# Designing a Minibinder Against bL21m: Working Through the Mutations

The target is the large ribosomal subunit protein bL21m from Euteleostomi, a component of the mitochondrial ribosome. The binder is a 94-residue minibinder. Structures and outcomes alike are computed, not measured: each effect comes from comparing how a structure prediction model scores the interfaces. Whether any of these designs really binds is unknown.

Target sequence: MGQYGRLFAVVHFASRQWKVTSEDLILIGNELDLACGERIRLEKVLLVGADNFTLLGKPLLRKDLVRVEATVIEKTESWPRIIMRFRKRRNFKKKRIVTTPQTVLRINSIEIAPCLL

Starting binder sequence: DSIRMRLRKKGVTLDMTMALEQDKDGNFDLVTDFDLVDSNGEPSSIRLILPVEKASERDERLLLRRAARAMTRAITIGRNFQEMVVALNEALNN

Backbone model:
């Protein structure tokens, strides 16, 4: 339950660190092999904190101590960008339009276990 | 200027080191490191950081002794993590 007030966490996911709280949206710069609407657990939690305390992992918090749940909201593509190839000194040779897959996650909840031991 | 504590409970040995540390803004934090080895021999470590609003510059040792006693008691009588944090806040502010 939310008896600590609003919690925040720092998680390591998709090769990046994300500072999140409940109901945050994060944009992952790649496609995840997950369906929209699927709930997942972000397992690598570096820290969790509240207004009056912070709990740090050394290096990660145990999975039985902290739980961060997220839902896949949207799978989309990045803004198009143009890649041009140069060969010798020409104005341009060829254009390529490239997009990359992106995934939006919503942080559903952050919970701390009731028991330390 | 730290206090070390060791408890054995439910087959687990818990090592705790408690200190008051000053952040870069001059505020004090009560920092407790927990190191445990479970029944399988697997180590686990975490750090609890609790801001202290009324830290006395002259009574640091007294504050540490009070906090260490509260922490040790909370774990001994089986308070959960939530109750332990509350007990620490009370020990530091009362």
């Amino acid at each position: 339950m939310g008896q600590y007030g609003r919690l925040f966490a720092v998680v390591h996911f998709a090769s990046r660190q994300w500072k999140v709280t409940s109901e945050d949206l994060i944009l992952i710069g790649n496609e995840l092999d997950l369906a929209c609407g699927e709930r997942i657990r972000l397992e690598k939690v570096l820290l969790v904190g509240a207004d009056n305390f912070t709990l740090l992992g050394k290096p990660l918090l145990r999975k039985d101590l902290v739980r961060v749940e997220a839902t896949v909201i949207e799978k989309t593509e990045s803004w198009p960008r143009i890649i041009m190839r140069f060969r010798k000194r020409r104005n341009f040779k060829k254009k390529r339009i490239v997009t990359t897959p992106q995934t939006v996650l919503r942080i559903n909840s952050i919970e701390i276990a009731p028991c330390l031991l | 200027d730290s206090i070390r504590m060791r408890l054995r409970k439910k087959g687990v040995t818990l090592d705790m080191t408690m200190a008051l540390e000053q952040d870069k803004d001059g505020n004090f934090d009560l920092v407790t490191d927990f190191d445990l080895v479970d029944s399988n021999g697997e180590p686990s470590s975490i750090r609890l950081i609790l801001p202290v609003e009324k830290a006395s510059e002259r009574d640091e040792r007294l504050l540490l002794r009070r906090a260490a006693r509260a922490m040790t008691r909370a774990i001994t009588i089986g308070r959960n993590f939530q109750e332990m944090v509350v007990a620490l806040n009370e020990a530091l502010n009362n």

The starting design meets the target with two main elements. Binder strand 4 runs alongside the target strand that holds F53 to G57. Three of its residues pair backbone to backbone with the target: S45 with K58, R47 with L56 and I49 with T54. Between them, I46 rests on the target's L61, and L48 on F53 and L55. L50 also touches F53, and P51 meets N52.

Binder helix 1 covers a neighboring patch. F81 is its centerpiece, touching the target's Y4, F53, L55, I112 and L116, with a backbone bond to P114. N80 touches P114, Q82 reaches Q3 and Y4, M84 meets L116, and V85 meets F53. At the edge, the binder's D33 forms a salt bridge with K58, while S44 sits against R62.

Each variant below starts from the best design so far, and its mutations are kept only if it is predicted to do better. Try to answer each problem before reading its solution.

## L to F at position 7

Problem: L7 lies in binder strand 1. Does L to F at position 7 compromise predicted binding relative to the best design so far?

Solution: No, the variant is predicted to match it, and the starting design stays in place. Neither L7 nor F7 has a steady contact with the target. I46 picks up a contact with the target's L55, but this brings no predicted gain. A larger hydrophobic side chain probably matters little where there is no target surface to cover.

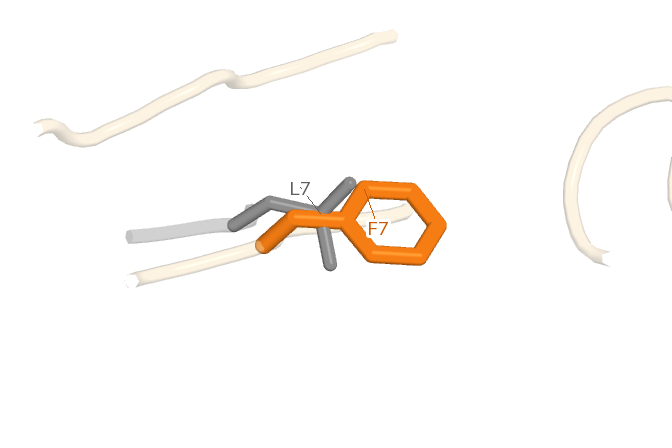
Close-up of L to F at position 7, with the old side chain in gray and the new one in orange; no target residue, which would be blue, is close enough to be drawn. Here and below, any dashes link polar atoms that lie close in one sampled model; only those that persist from model to model count as bonds in the text.

## N to D at position 80

Problem: N80 sits on helix 1, next to F81. Assess whether N to D at position 80 damages predicted binding to the target.

Solution: It doesn't; predicted binding is stable, and the starting design remains the best so far. N80 touches the target's P114, and so does D80. Elsewhere, I46 gains L55 while S44 loses R62. The two side chains are close in size and both polar, so the new negative charge seems to be tolerated beside P114.

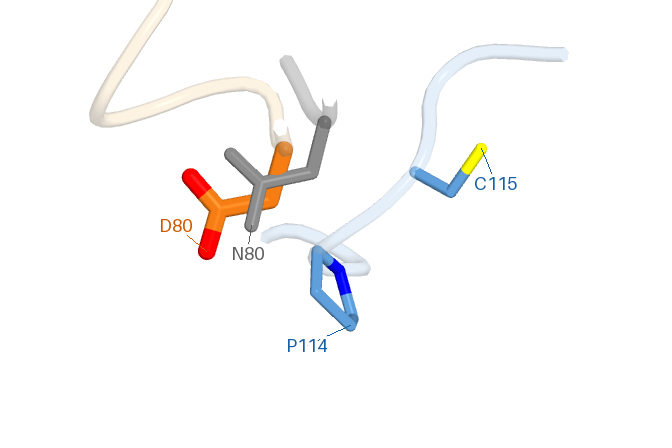
Close-up of N to D at position 80, with the target's P114 and C115.

## K to F at position 10 and S to E at position 44

Problem: K10 is in a loop, and S44 is in strand 4 near the target's R62. In what direction, if any, would these two mutations together move predicted binding?

Solution: Downward, by a plain margin, so neither mutation is kept. Position 10 has no steady target contact before or after. At position 44, serine only rests against R62, whereas glutamate adds a salt bridge to it, as opposite charges allow. On paper that looks like a benefit, so the contacts don't explain the predicted loss. Nor can the pair show which mutation is responsible.

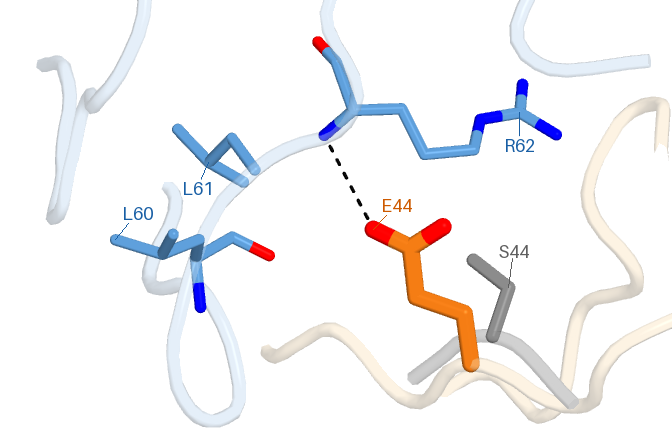
Close-up of S to E at position 44, with the target's L60, L61 and R62.

## I to M at position 46 and L to H at position 48

Problem: Both residues are in strand 4, facing hydrophobic parts of the target. Can the variant carrying I to M at position 46 and L to H at position 48 out-bind the best design so far, by prediction?

Solution: No, it falls far short, and the starting design is retained. Before the change, I46 touches L61, and L48 touches F53 and L55. Afterward the model settles on no trustworthy placement, so there are no new contacts to read. Methionine keeps position 46 hydrophobic, while histidine brings a polar ring to a greasy site, which may be costly. The pair alone cannot prove that.

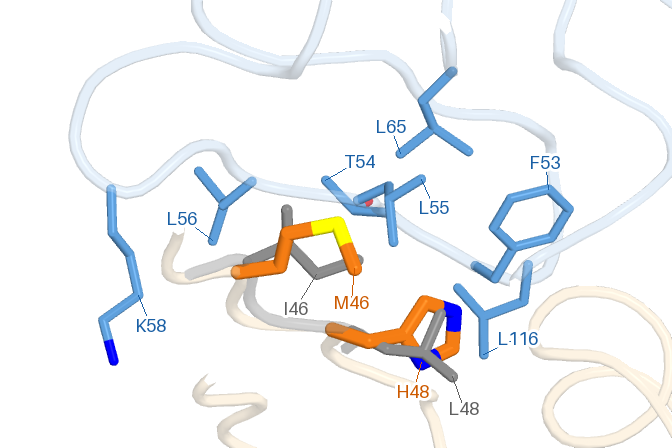
Close-up of I to M at position 46 and L to H at position 48, laid onto the earlier design's pose, with the target's F53, T54, L55, L56, K58, L65 and L116.

## D to Y at position 33 and S to W at position 45

Problem: D33 in strand 3 and S45 in strand 4 both meet the target's K58. Assuming this double variant were built, would it be expected to beat the best design so far at binding the target?

Solution: Probably not; it is predicted to fall far short, and both mutations are dropped. D33 gives K58 a salt bridge, but Y33 has no steady target contact. S45 shares a backbone bond with K58, while W45 only rests against it. An uncharged tyrosine cannot replace aspartate's salt bridge, which may be part of the loss. The bulky tryptophan may contribute too, and the two effects can't be separated here.

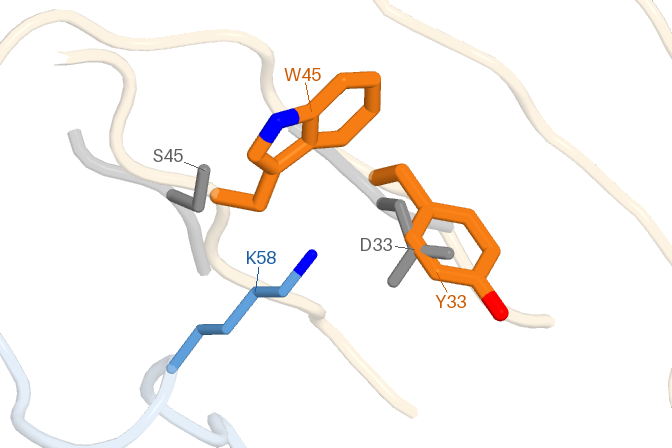
Close-up of S to W at position 45 and D to Y at position 33, with the target's K58.

## F to Y at position 81

Problem: F81 is the centerpiece of helix 1. Label the F to Y variant as gain, loss or neutral with respect to predicted binding.

Solution: Neutral; the starting design is still the best so far. Y81 keeps the contacts with Y4, F53, L55, I112 and L116, and adds P114 and C115. Its backbone bond now goes to Y4 instead of P114. Around it, V85 gains N52 and Q82 loses Q3. Tyrosine is an aromatic ring like phenylalanine with one added hydroxyl, so it can probably cover much the same surface.

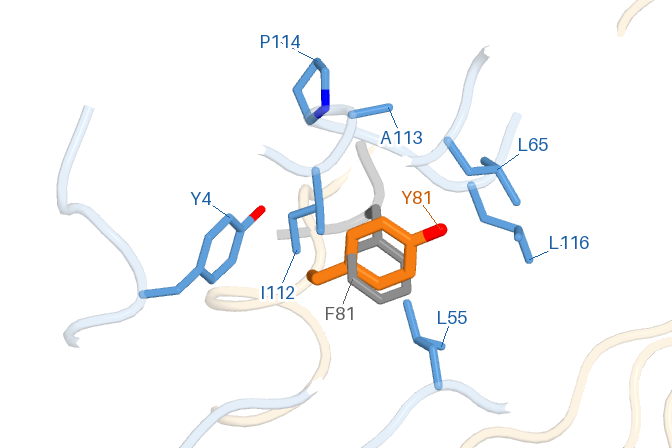
Close-up of F to Y at position 81, with the target's Y4, L55, L65, I112, A113, P114 and L116.

## E to R at position 60

Problem: E60 is on helix 1. Does E to R at position 60 compromise predicted binding relative to the best design so far?

Solution: No, it matches it, and nothing is carried forward. The mutation reverses the charge, yet neither E60 nor R60 has a steady contact with the target. I46 again gains L55 without a predicted benefit. With no target residue nearby, the new charge probably has little to act on.

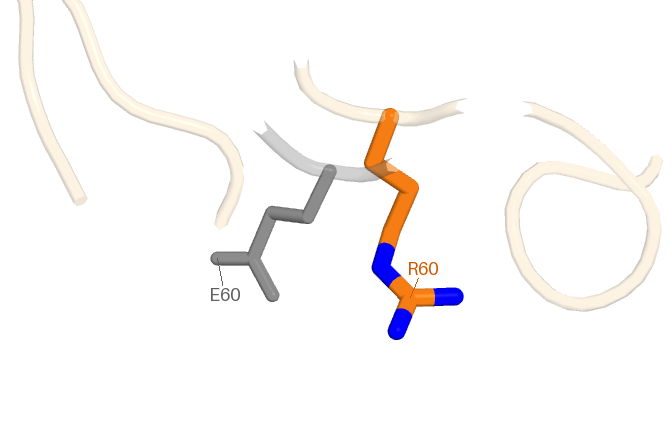
Close-up of E to R at position 60; no target residue is close enough to be drawn.

## N to R at position 89

Problem: N89 lies toward the end of helix 1, near the target's N52. Assess whether N to R at position 89 damages predicted binding.

Solution: It doesn't; predicted binding holds steady, and the starting design stays in place. N89 only grazes N52, while the side chain of R89 forms a hydrogen bond to N52's backbone. The extra bond earns no predicted improvement. Arginine is long and flexible, so holding it still may cost about as much as the bond returns.

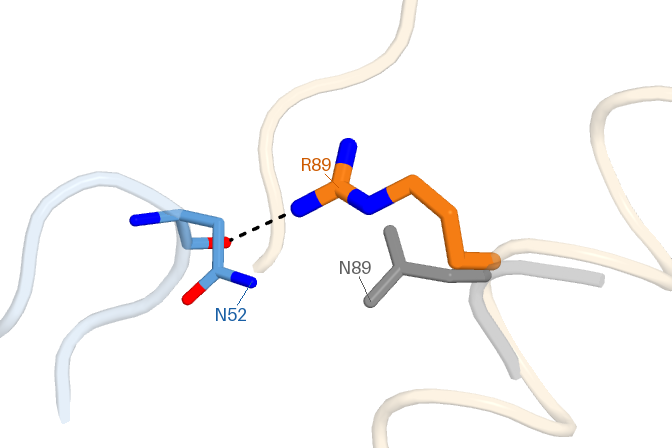
Close-up of N to R at position 89, with the target's N52.

## L to R at position 48 and F to L at position 81

Problem: One residue is in strand 4 and the other in helix 1, and both touch the target's F53 and L55. In what direction, if any, would this pair of mutations move predicted binding?

Solution: Downward, and by a large amount, so both are discarded. L48 and F81 begin as hydrophobic contacts, with F81 also reaching Y4, I112 and L116. The variant has no pose the model trusts, so its new contacts are unknown. R48 would place a positive charge among greasy residues, a likely source of trouble. F81 also shrinks to leucine, however, and the pair doesn't show how much each change matters.

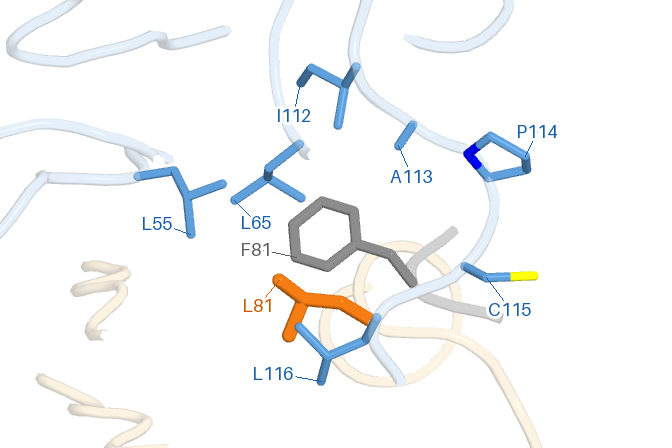
Close-up of F to L at position 81, laid onto the earlier design's pose, with the target's L55, L65, I112, A113, P114, C115 and L116.

## D to Q at position 33 and Q to H at position 82

Problem: D33 pairs with the target's K58, and Q82 on helix 1 meets Q3 and Y4. Can this variant out-bind the best design so far, by prediction?

Solution: No, it ties, and the starting design is kept. Neutral Q33 loses the salt bridge and only brushes K58. H82 still touches Q3 and Y4 but gives up its hydrogen bonds to both. I46 gains L116, and S44 loses R62. The tie suggests that these polar links contribute little to the prediction, although one mutation could be masking the other.

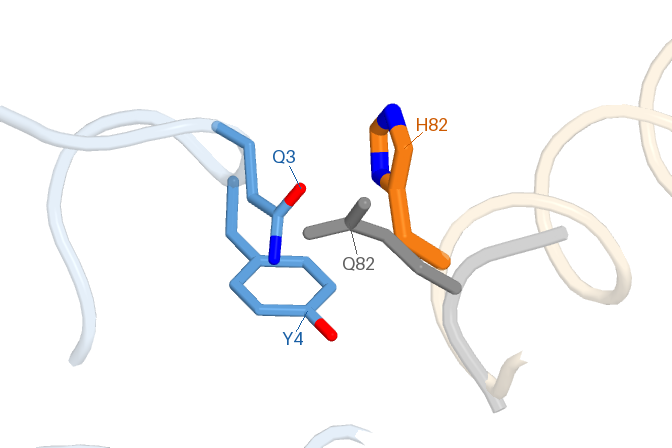
Close-up of Q to H at position 82, with the target's Q3 and Y4.

## D to E at position 33

Problem: This mutation keeps the negative charge facing the target's K58 but lengthens the side chain. Assuming the variant were built, would it be expected to beat the best design so far?

Solution: Probably not; it is predicted to fall short by a plain margin, so D33 stays. E33 retains the salt bridge and also rests against K58, so the contacts look at least as good as before. They don't explain the loss. Length alone is a weak explanation, since glutamine is about as long and its variant ties.

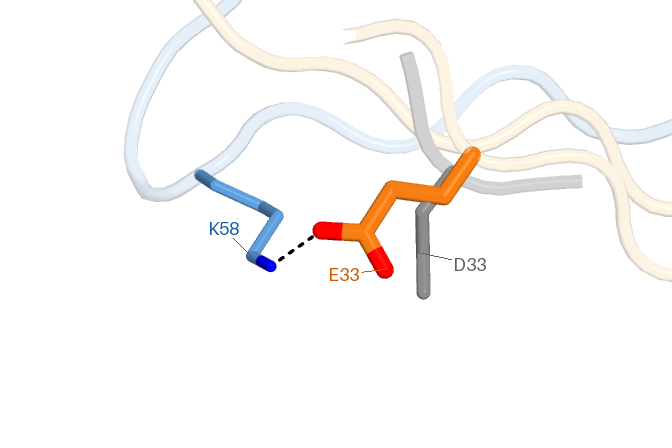
Close-up of D to E at position 33, with the target's K58.

## N to F at position 80 and F to S at position 81

Problem: These neighbors on helix 1 exchange their character, polar becoming aromatic and aromatic becoming polar. Label the variant as gain, loss or neutral with respect to predicted binding.

Solution: Loss, and a large one; the starting design remains the best so far. N80 touches P114, while F81 covers Y4, F53, L55, I112 and L116. The variant yields no reliable pose. Serine is small and polar, so S81 probably can't cover the greasy patch that F81 fills. F80 may also contribute, and this pair cannot divide the blame.

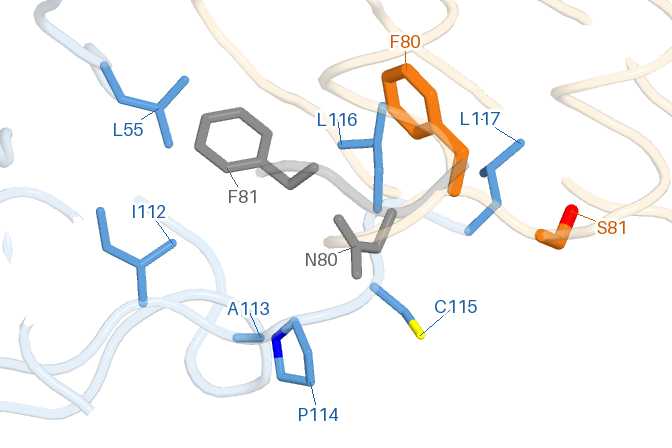
Close-up of F to S at position 81 and N to F at position 80, laid onto the earlier design's pose, with the target's L55, I112, A113, P114, C115, L116 and L117.

## I to K at position 46

Problem: I46 in strand 4 rests on the target's L61. Does I to K at position 46 compromise predicted binding relative to the best design so far?

Solution: Yes, severely, and the mutation is rejected. With K46, the model no longer finds a placement it trusts. This is a single change, so the predicted loss belongs to it alone. The likely reason is that lysine puts a positive charge where a hydrophobic side chain meets leucine.

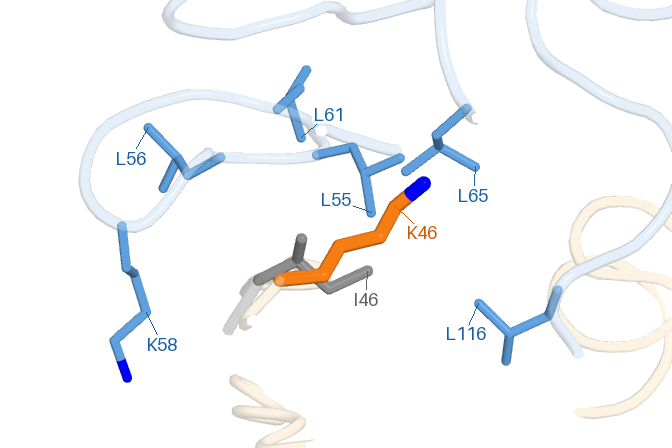
Close-up of I to K at position 46, laid onto the earlier design's pose, with the target's L55, L56, K58, L61, L65 and L116.

## R to E at position 47

Problem: R47 in strand 4 sits close to the target's K58, which carries the same charge. Assess whether R to E at position 47 damages predicted binding.

Solution: It doesn't; predicted binding is stable, and R47 stays by default. E47 removes the like charge beside K58 but forms no salt bridge with it. The backbone bond and the contact with L56 both survive. V85 gains N52, while I49 loses L56. Since the backbone bond doesn't depend on side-chain charge, its survival may be why the swap is tolerated.

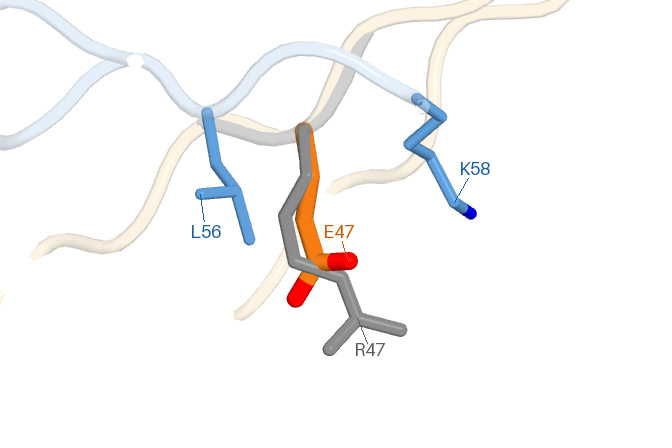
Close-up of R to E at position 47, with the target's L56 and K58.

## S to V at position 45 and R to I at position 47

Problem: Both mutations put hydrophobic side chains in strand 4 near the target's K58. In what direction, if any, would they move predicted binding?

Solution: Downward, by a plain margin, so neither is carried forward. V45 still touches K58 but loses its backbone bond. I47 keeps its backbone bond to L56 and now touches K58 as well. D33 also loses its salt bridge with K58. The weaker polar hold on K58 may account for the loss, but the two mutations are not separated.

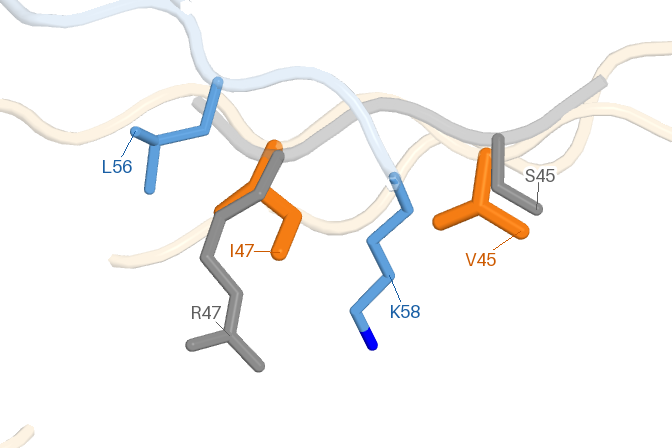
Close-up of R to I at position 47 and S to V at position 45, with the target's L56 and K58.

## N to R at position 27 and A to G at position 67

Problem: N27 is in strand 3 and A67 is in helix 1. Can this variant out-bind the best design so far, by prediction?

Solution: No, it ties, and the starting design is kept. Neither position has a steady target contact before or after. I46 gains L55, while F81 loses it. Both mutations probably lie too far from the target to affect it much directly.

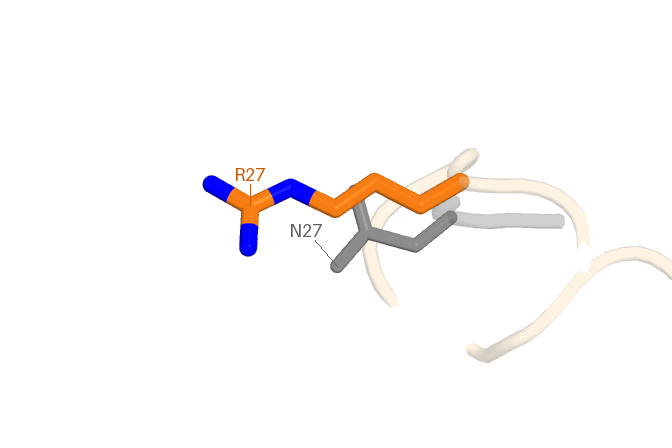
Close-up of N to R at position 27; no target residue is close enough to be drawn.

## S to A at position 45

Problem: This mutation trims the hydroxyl from the residue paired with the target's K58. Assuming the variant were built, would it be expected to beat the best design so far?

Solution: Probably not; the two are predicted to be even, and S45 stays. A45 keeps both the backbone bond and the contact with K58. The serine hydroxyl therefore seems dispensable. The variants with W45 and V45 lose that backbone bond and are predicted to do worse, which hints that the bond matters, though each carries a second mutation.

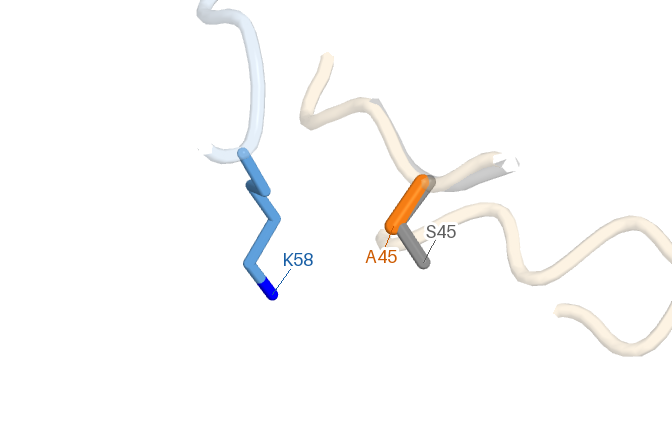
Close-up of S to A at position 45, with the target's K58.

## I to M at position 46

Problem: Here I to M at position 46 is tested on its own. Label the variant as gain, loss or neutral with respect to predicted binding.

Solution: Gain. The variant becomes the best design so far, and M46 is carried forward. I46 touches only L61, while M46 reaches L55, L61 and L65. I75 also gains L117. Methionine is hydrophobic, long and flexible, which probably lets it cover more of this leucine-rich surface. The result also casts light on the earlier pair: H48, not M46, now looks like the likelier cause of that large predicted loss.

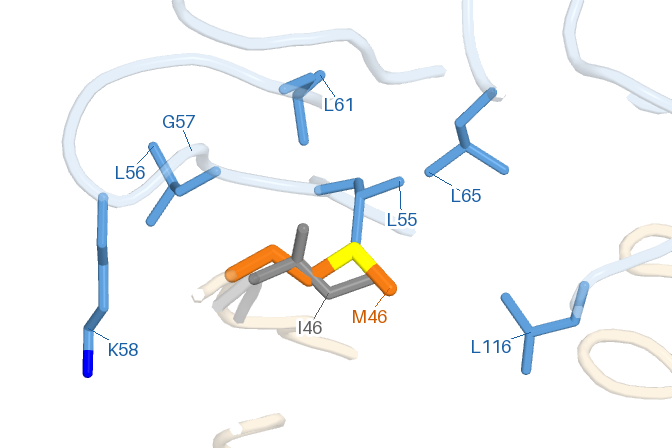
Close-up of I to M at position 46, with the target's L55, L56, G57, K58, L61, L65 and L116.

## F to M at position 81 and Q to M at position 82

Problem: These helix 1 mutations are made on the design that already carries M46. Do they compromise predicted binding relative to the best design so far?

Solution: No, the variant is a predicted improvement, and both mutations are kept. The binder's pose shifts. F81 gives up Y4, F53, L55, I112 and its backbone bond to P114, while M81 meets L65 and C115. Q82 loses its links to Y4, and M82 has no steady target contact. N80 trades P114 for C115, and M84 gains D64, but M46 loses L61 and I75 loses L117. Flexible, hydrophobic M81 may suit the new pose, but the contacts don't clearly account for the gain, and the pair leaves the credit unassigned.

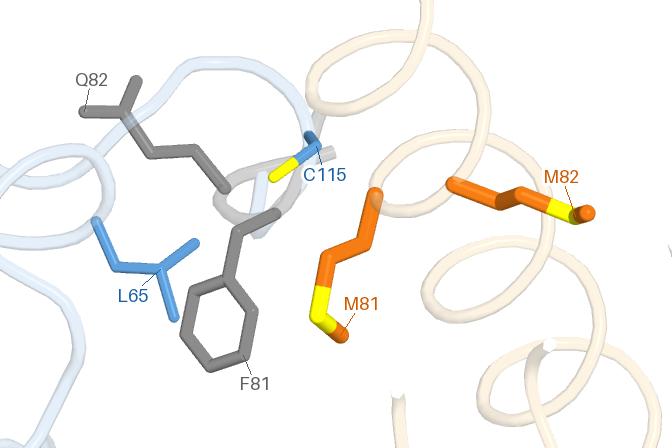
Close-up of F to M at position 81 and Q to M at position 82, with the old binder laid onto the new pose and the target's L65 and C115.

## The resulting design

The overall best is this last variant, which differs from the starting design by I to M at 46, F to M at 81 and Q to M at 82. It is predicted to bind better than the start, with a confident modelled interface.

Final binder sequence: DSIRMRLRKKGVTLDMTMALEQDKDGNFDLVTDFDLVDSNGEPSSMRLILPVEKASERDERLLLRRAARAMTRAITIGRNMMEMVVALNEALNN

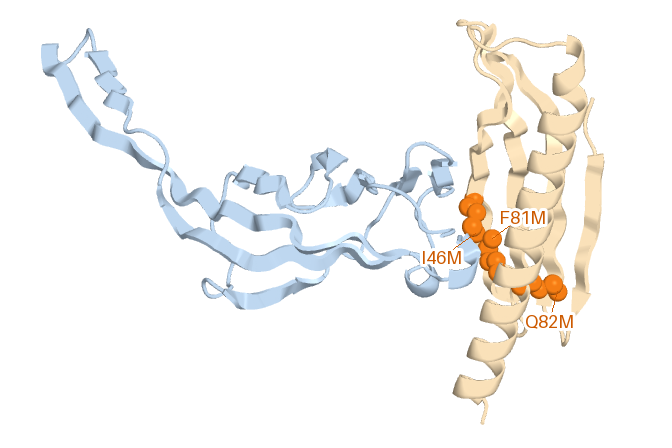
The whole final complex, with the target in pale blue, the binder in pale orange, and the side chains that differ from the start as orange spheres.

## What this target wants from a binder

The predictions favor a binder strand that pairs with the target from T54 to K58. In the final design, S45, R47 and I49 still make those backbone bonds. Their side chains can vary somewhat: alanine is tolerated at 45 and glutamate at 47. Tryptophan or valine at 45 is best avoided, though both were seen only alongside other mutations.

Between those residues, positions 46 and 48 call for hydrophobic side chains. Methionine is favored at 46, facing L55 and L65, and lysine there is strongly disfavored. Leucine suits 48, facing F53 and L55. Histidine and arginine each accompany large predicted losses there, although neither was tried alone.

On helix 1, position 81 wants a sizable hydrophobic or aromatic side chain. Phenylalanine and tyrosine come out even in the original pose, and methionine belongs to the improved, shifted one. Serine is a poor prospect, though it was tried only with a neighboring change. M84 supports this region in the final design by touching D64, L65 and C115.

At the edge, aspartate at 33 remains a sensible partner for K58. Glutamate is predicted to be worse, while glutamine ties in a paired variant, so the salt bridge alone doesn't settle the matter. Added polar links are no guarantee either: R89 gains a hydrogen bond without a predicted benefit, and E44 gains a salt bridge in a variant that does worse. Positions with no steady target contact, such as 7 and 60, offer little leverage. The predictions favor spending mutations on the hydrophobic contacts first, while leaving the strand pairing intact.